Client: A phenylalanine sits on a helix of my target, an ABM domain-containing protein, amid hydrophobic and charged side chains. My binder for that site is a nanobody.

Target: MKNLKTDKIITLAELTIHPEFVEEVLPLANDTRKHILLEEGCESFSLLRKTDNPNVLVIFATYTSKQTYEWHLEQEYVKQFFAFLEGKLTEKPRMSYLGEL

Starting binder: DVQLVESGGGLVQAGGSLRLSCAASGFTFSDYHMYWGRQAPGKGREWVSDIGFRGGTTYYASSVKGRFTISRDNAKNTLYLQMNNLKPEDTALYYCVKGNMFQPPEDGVWGQGTQVTVSS

Predicted starting complex, target first:
């Protein structure tokens, strides 16, 4: 039985992409998601878009610990996605850590 | 070992200007987004500005937009903050931060800081 309660990292990210770039971002975002889902420390990773503003991608993800989240951020496929996004967002990504109730 | 060494702070009158520098070492500087943060007396740490790893994309807190300019020189492993039209509320310890776009600035690696004091 798993009793994992306080060490998990739960993230919510919103990426607001310039309309001219959003359709080219989607394939790389999905490919990056496929790599992330293979990580031993990734419990879930949802790649979403807002239905009322499809230029906004939403990432909702859970990692087993701070250490596995930090490891995840250093992976080459994650860094490549970050590099690809440079210059394509209309504003800074909105990031939050979430806690289970 | 990541090292971030800020300099260029000091005492300046309101309306004045300062240019902060941050010498970075211990990591591949050009691979990382960089930030300036600050902490005013008795307050929490506040995000000020960040810059993409190639220097072409910048973001600013609303309180400093139009007055502050972040830049970087990847050949010199140096981050800069040009601060113009300084106000007493800009008084703070200013920090260079190594971070990541999917990470809150407070979770980045922070330098020791350089003091900026703006007198009226």
């Amino acid at each position: 039985m798993k009793n994992l309660k306080t060490d998990k990292i739960i993230t919510l990210a919103e990426l607001t992409i310039h309309p001219e770039f959003v359709e080219e971002v989607l394939p790389l975002a999905n490919d990056t998601r496929k790599h992330i889902l293979l990580e031993e420390g990734c419990e879930s990773f949802s790649l979403l878009r807002k239905t009322d503003n499809p230029n906004v991608l939403v990432i909702f993800a859970t990692y087993t610990s701070k250490q596995t989240y930090e490891w995840h951020l250093e992976q080459e496929y994650v860094k490549q996605f970050f590099a690809f996004l440079e210059g394509k967002l209309t504003e800074k990504p909105r990031m939050s850590y979430l806690g289970e109730l | 070992d990541v090292q971030l060494v800020e300099s260029g702070g000091g005492l300046v009158q309101a309306g004045g200007s300062l240019r902060l520098s941050c010498a970075a070492s211990g990591f591949t500087f050009s691979d990382y987004h960089m930030y300036w943060g600050r902490q005013a007396p008795g307050k929490g740490r506040e995000w000020v500005s960040d810059i993409g790893f190639r220097g072409g994309t910048t973001y600013y807190a609303s309180s400093v937009k139009g007055r502050f300019t972040i830049s970087r020189d990847n050949a010199k492993n140096t981050l800069y903050l040009q601060m113009n039209n300084l106000k007493p509320e800009d008084t703070a310890l200013y920090y260079c931060v190594k971070g990541n776009m999917f990470q809150p600035p407070e979770d980045g690696v922070w330098g020791q800081g350089t003091q900026v004091t703006v007198s009226s």

Consultant: Nothing here is measured: all structures and effects on binding are computed predictions. Numbering runs sequentially along each chain, not by an antibody scheme. Each design is compared with its parent, the best binder so far.

Client: The binder's Met101, in CDR3, rests against target Phe82, Leu85 and Pro93. Can I order M101D without losing binding?

Consultant: No, binding is predicted to drop. The design has no reliable bound position, so its contacts are unknown. Probably a short, charged aspartate is costly to bury in the hydrophobic patch that methionine covers. The starting design remains the parent.

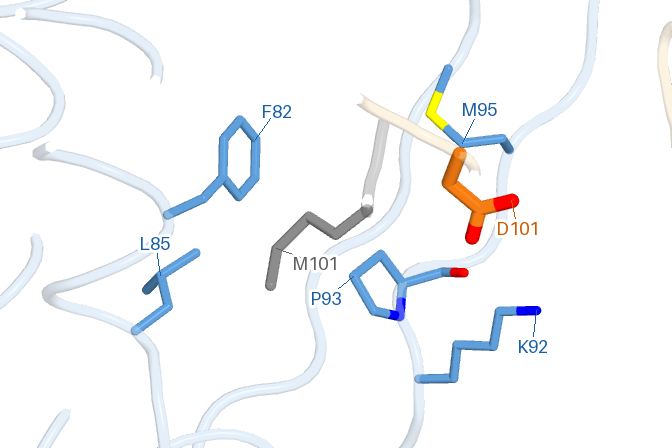
M101D, with the old side chain in gray, the new one in orange, and target residues including Phe82, Leu85 and Pro93 in blue. Here and below, any dashes link polar atoms that lie close in one sampled model; the text counts only contacts that most of the models share.

Client: Phe53 in CDR2 lies against the target's Phe82 and Ala83. Is binding lower or higher after F53M?

Consultant: Higher, by prediction. Met53 keeps both contacts and adds a backbone hydrogen bond to target Glu86. Elsewhere, binder Asp31 meets target Lys79, and binder Phe102 reaches target Pro93 but loses its backbone hydrogen bond to Tyr69. A flexible side chain may settle against this helix more easily than a rigid ring. F53M is carried forward.

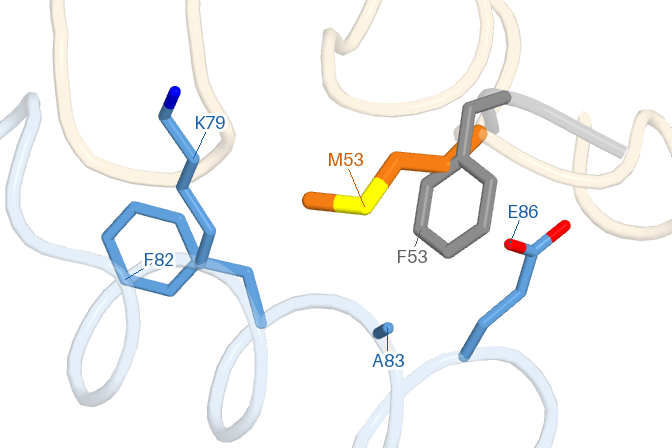
F53M beside target Lys79, Phe82, Ala83 and Glu86.

Client: Tyr32 in CDR1 touches target Glu74 and hydrogen-bonds to both it and Lys79. Is Y32K worse at binding than the parent?

Consultant: No, they are predicted to be comparable. Lys32 forms a salt bridge with Glu74 but sits near the positive Lys79, so attraction and repulsion may cancel. Changes in CDR3 are mixed too: it gains polar contacts, while its Met101 loses target Phe82 and Leu85. Tyr32 stays.

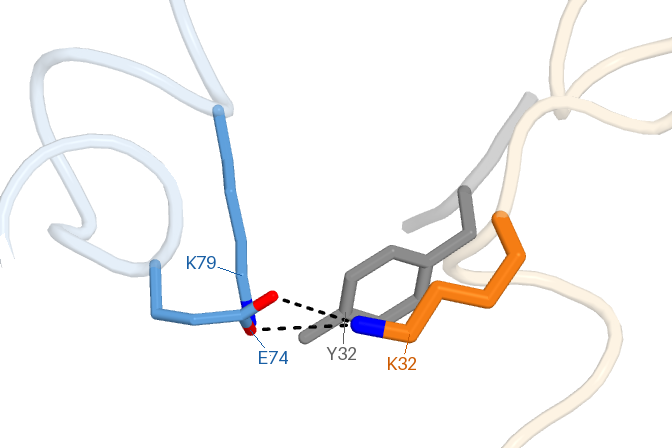
Y32K with target Glu74 and Lys79.

Client: Pro104 in CDR3 leans on target Tyr97. What does P104L do to affinity?

Consultant: It leaves predicted affinity about where it is. Leucine reaches target Met95 as well as Tyr97, but the binder's Gly55 and Gly56 lose backbone hydrogen bonds to target Glu86. The extra hydrophobic contact may merely offset such losses, and the parent is unchanged.

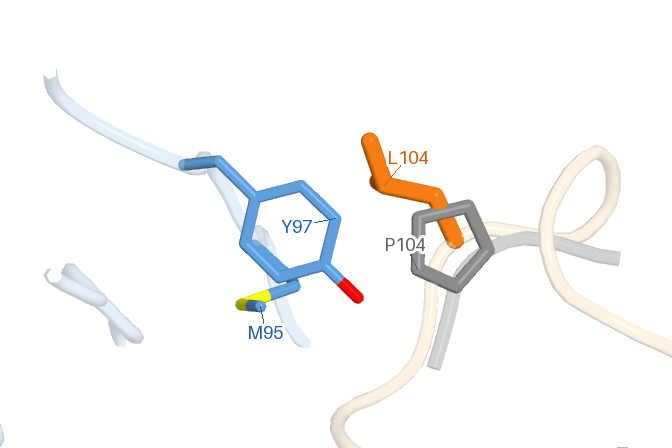
P104L near target Met95 and Tyr97.

Client: Thr57 in CDR2 hydrogen-bonds to the backbone of target Gly87. Which way does binding move with T57V?

Consultant: Upward, in the prediction. Valine replaces the hydroxyl with a methyl, giving up that bond and resting against target Glu86. It may be easier to shield from water there, though the contacts explain the gain poorly, since the binder's Gly55, Gly56 and Tyr59 also lose interactions. T57V joins the parent.

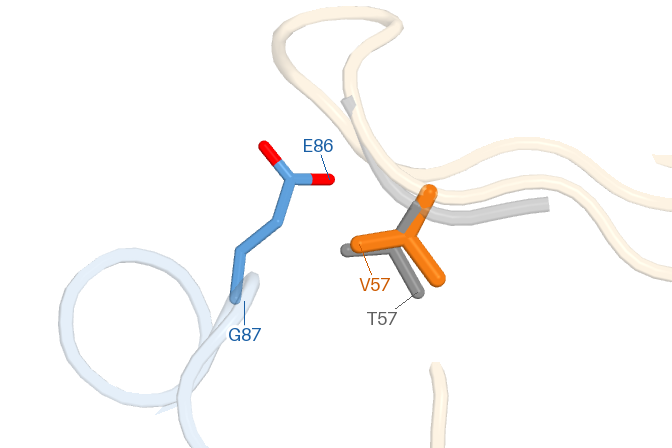
T57V alongside target Glu86 and Gly87.

Client: Binder Met53 contacts target Phe82, Ala83 and Glu86, while binder Gly56 only grazes Glu86. Is M53K+G56R an improvement over the parent?

Consultant: No, it is a large step backward in predicted binding, and no convincing complex emerges. Lysine may bring an unwelcome charge to the hydrophobic contact, or arginine may distort the CDR2 turn. Their effects cannot be separated, and neither is kept.

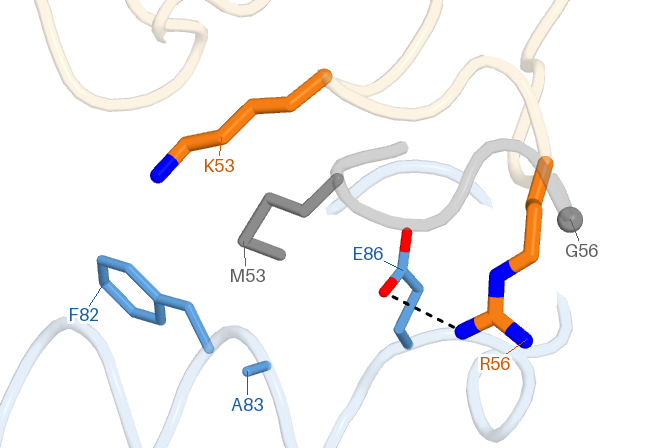
M53K+G56R with target Phe82, Ala83 and Glu86.

Client: Arg54 in CDR2 lies along target Glu86, with hydrogen bonds to it and to the Ala83 backbone. Asp107 in CDR3 touches and hydrogen-bonds to target Tyr97. Can I order R54E+D107W without sacrificing binding?

Consultant: Yes, binding is expected to hold steady. Glu54 hardly reaches Glu86, while Trp107 leaves Tyr97 for target Ile9, Lys66 and Glu70. The broad ring may compensate for the lost arginine contacts, but neither mutation appears alone. The parent stays as it is.

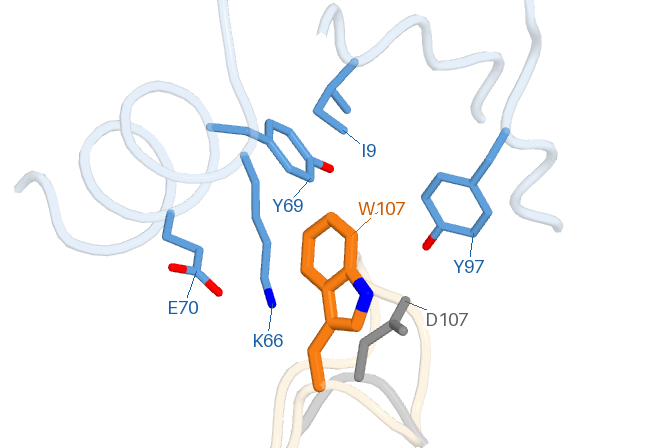
D107W among target Ile9, Lys66, Tyr69, Glu70 and Tyr97.

Client: Gly52 in CDR2 just brushes target Glu86. Does G52E make binding lower or higher?

Consultant: Lower, as modelled. Glu52 presses against Glu86, bringing two negative charges together. That repulsion plausibly outweighs gains elsewhere, including a restored backbone hydrogen bond from binder Gly55. The mutation is dropped.

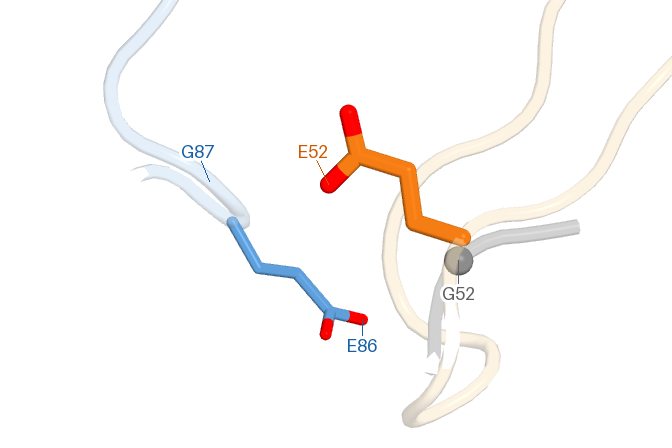
G52E next to target Glu86 and Gly87.

Client: In CDR3, Lys98 forms a salt bridge with target Glu74, and Asp107 has its hydrogen bond to target Tyr97. Does K98H+D107L bind worse than the parent?

Consultant: Yes, it is predicted to be far worse. His98 has no stable target contact, Leu107 touches Tyr97 without the hydrogen bond, and binder Tyr32 loses its packing against Glu74. Since the design with Trp107 tolerates losing the aspartate, I suspect the weakened hold on Glu74, but leucine could also be responsible. Both are left behind.

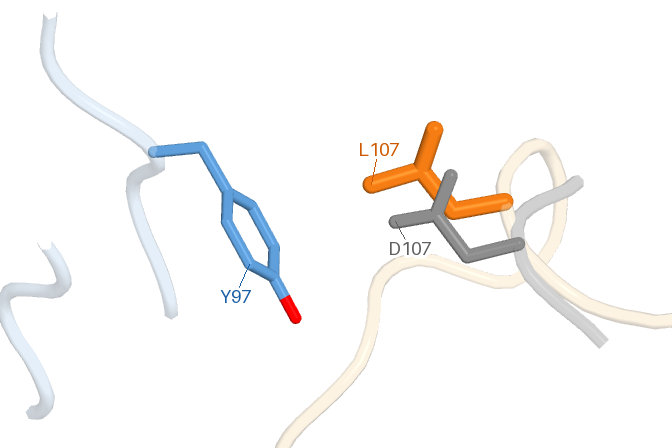
D107L with target Tyr97.

Client: Back to binder Gly52 and its faint contact with target Glu86. How does G52I affect affinity?

Consultant: It sharply reduces predicted affinity. There is no dependable bound arrangement to inspect. Isoleucine branches close to the backbone and may disturb a loop shape that glycine allows. The parent keeps glycine.

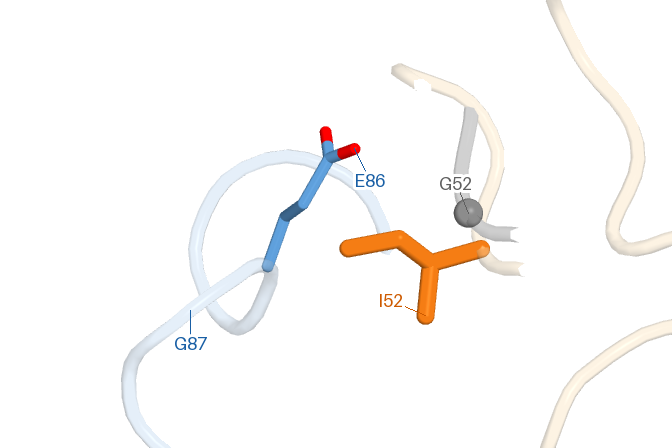
G52I near target Glu86 and Gly87.

Client: And with G52K, at that same spot beside target Glu86, what is the direction of any change?

Consultant: Steeply downward, by prediction. A salt bridge with Glu86 might seem available, yet the binder cannot be placed with confidence. Perhaps lysine cannot fit in a way that pairs the charges. It is not retained.

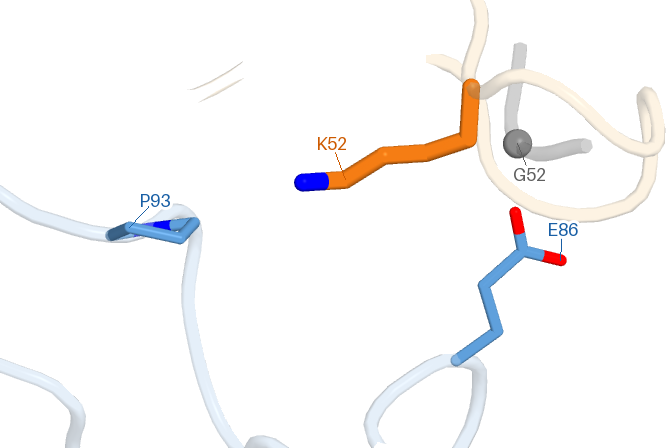
G52K with target Glu86 and Pro93.

Client: Binder Arg54 engages target Ala83 and Glu86, and Tyr59, also in CDR2, lies against target Lys92. Does R54N+Y59L improve on the parent?

Consultant: No, computed binding falls a long way, leaving no trustworthy picture of the contacts. The design with Glu54 survives losing arginine, which hints that the tyrosine ring along Lys92 matters, although asparagine could do its own harm. Neither mutation goes forward.

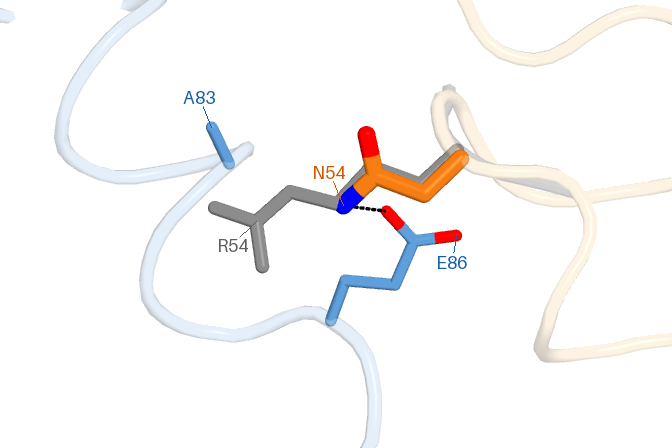
R54N beside target Ala83 and Glu86.

Client: Asn100 in CDR3 touches target Phe82. Can I order N100H without worrying about binding?

Consultant: Yes, binding is expected to improve. His100 keeps the Phe82 contact, rests on target Leu73 and hydrogen-bonds to Glu74. Its ring offers both a flat face and polar nitrogens, which probably suits this boundary between hydrophobic and acidic surface. The binder's Gly55 and Gly56 also regain backbone hydrogen bonds to target Glu86, and its Pro104 meets target Met95. This becomes the parent.

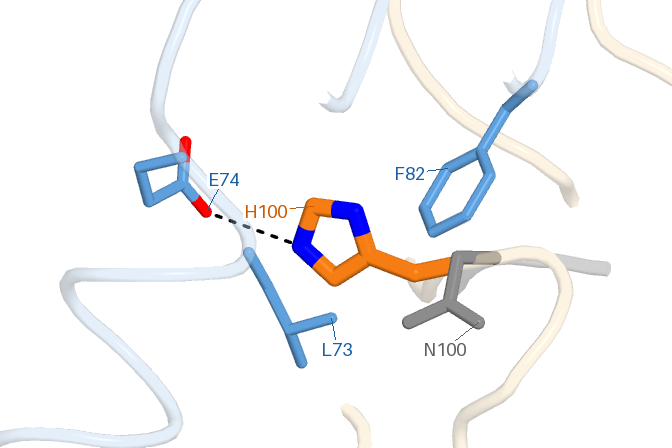
N100H among target Leu73, Glu74 and Phe82.

Client: In this parent, Gly52 still scarcely meets target Glu86. Is binding lower or higher after G52H?

Consultant: Neither; the prediction is essentially the same. His52 hydrogen-bonds to the backbone of target Phe82 and contacts Ala83 and Glu86, while the binder's Met53 and Arg54 lose hydrogen bonds to Glu86 and Ala83, respectively. A sizeable side chain can therefore fit in this parent, but apparently at its neighbours' expense. Glycine stays.

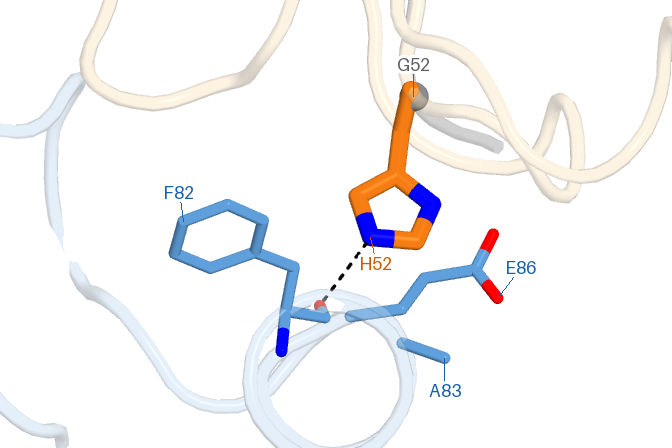
G52H with target Phe82, Ala83 and Glu86.

Client: G52N puts asparagine at that same lightly touching position. Is it worse at binding than the parent?

Consultant: Yes, much worse in the prediction. Asn52 touches and hydrogen-bonds to target Glu86, but the binder's Gly55 and Gly56 lose their backbone bonds to that residue, and its Tyr32 loses the bond to target Lys79. Asparagine may compete with its own loop for Glu86. The mutation is set aside.

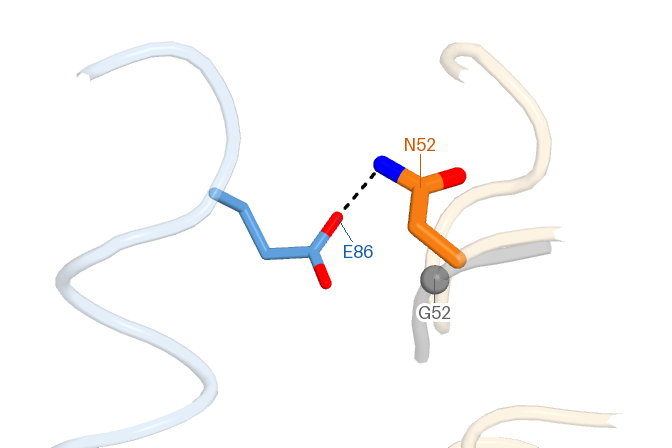
G52N beside target Glu86.

Client: His33 in CDR1 and Thr58 in CDR2 make no lasting contact with the target. What does H33T+T58A do to affinity?

Consultant: It raises predicted affinity. Neither Thr33 nor Ala58 makes steady contact either, but binder Arg54 gains a salt bridge with target Glu86, and binder Phe102 reaches target Ala13 and Ile59. The smaller side chains may let the loops settle differently, though neither can be credited alone. Both are kept.

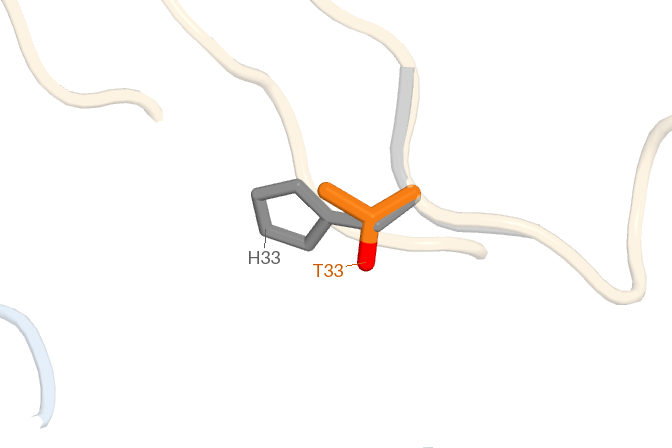
H33T, with no target residue close enough to be drawn.

Client: Which design is best overall?

Consultant: The one carrying H33T+F53M+T57V+T58A+N100H. It is predicted to bind far better than the starting design, and its interface is modelled with confidence.

Final binder: DVQLVESGGGLVQAGGSLRLSCAASGFTFSDYTMYWGRQAPGKGREWVSDIGMRGGVAYYASSVKGRFTISRDNAKNTLYLQMNNLKPEDTALYYCVKGHMFQPPEDGVWGQGTQVTVSS

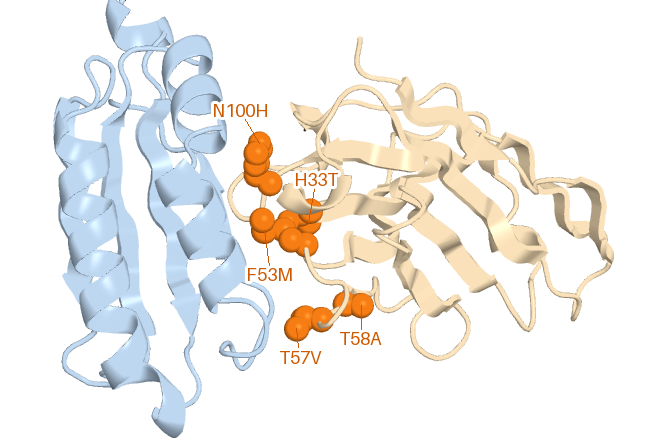
The final complex, with the target in pale blue, the binder in pale orange and side chains that differ from the start as orange spheres.

Client: What does this target want from a binder?

Consultant: The predictions favor a hydrophobic centre. The binder's Met101 covers target Phe82, Leu85 and Pro93, and its Phe102 extends to target Ala13, Leu15 and Ile59. Around them, the preferred binder residues are a flexible methionine at 53, a small nonpolar valine at 57, and a histidine at 100 that combines packing with hydrogen bonding. Smaller residues at 33 and 58 are favored as a pair.

At the rim, the favored designs hold target Glu86 with the CDR2 backbone, Glu74 with binder Tyr32 and His100, and Lys92 with binder Trp47, Asp50 and Tyr59. Glycine is the safest choice at binder position 52, where only histidine matches it among the replacements tried. The predictions argue against aspartate at 101 and against the pairs M53K+G56R, K98H+D107L and R54N+Y59L, and they suggest weighing each new contact against what its neighbours give up.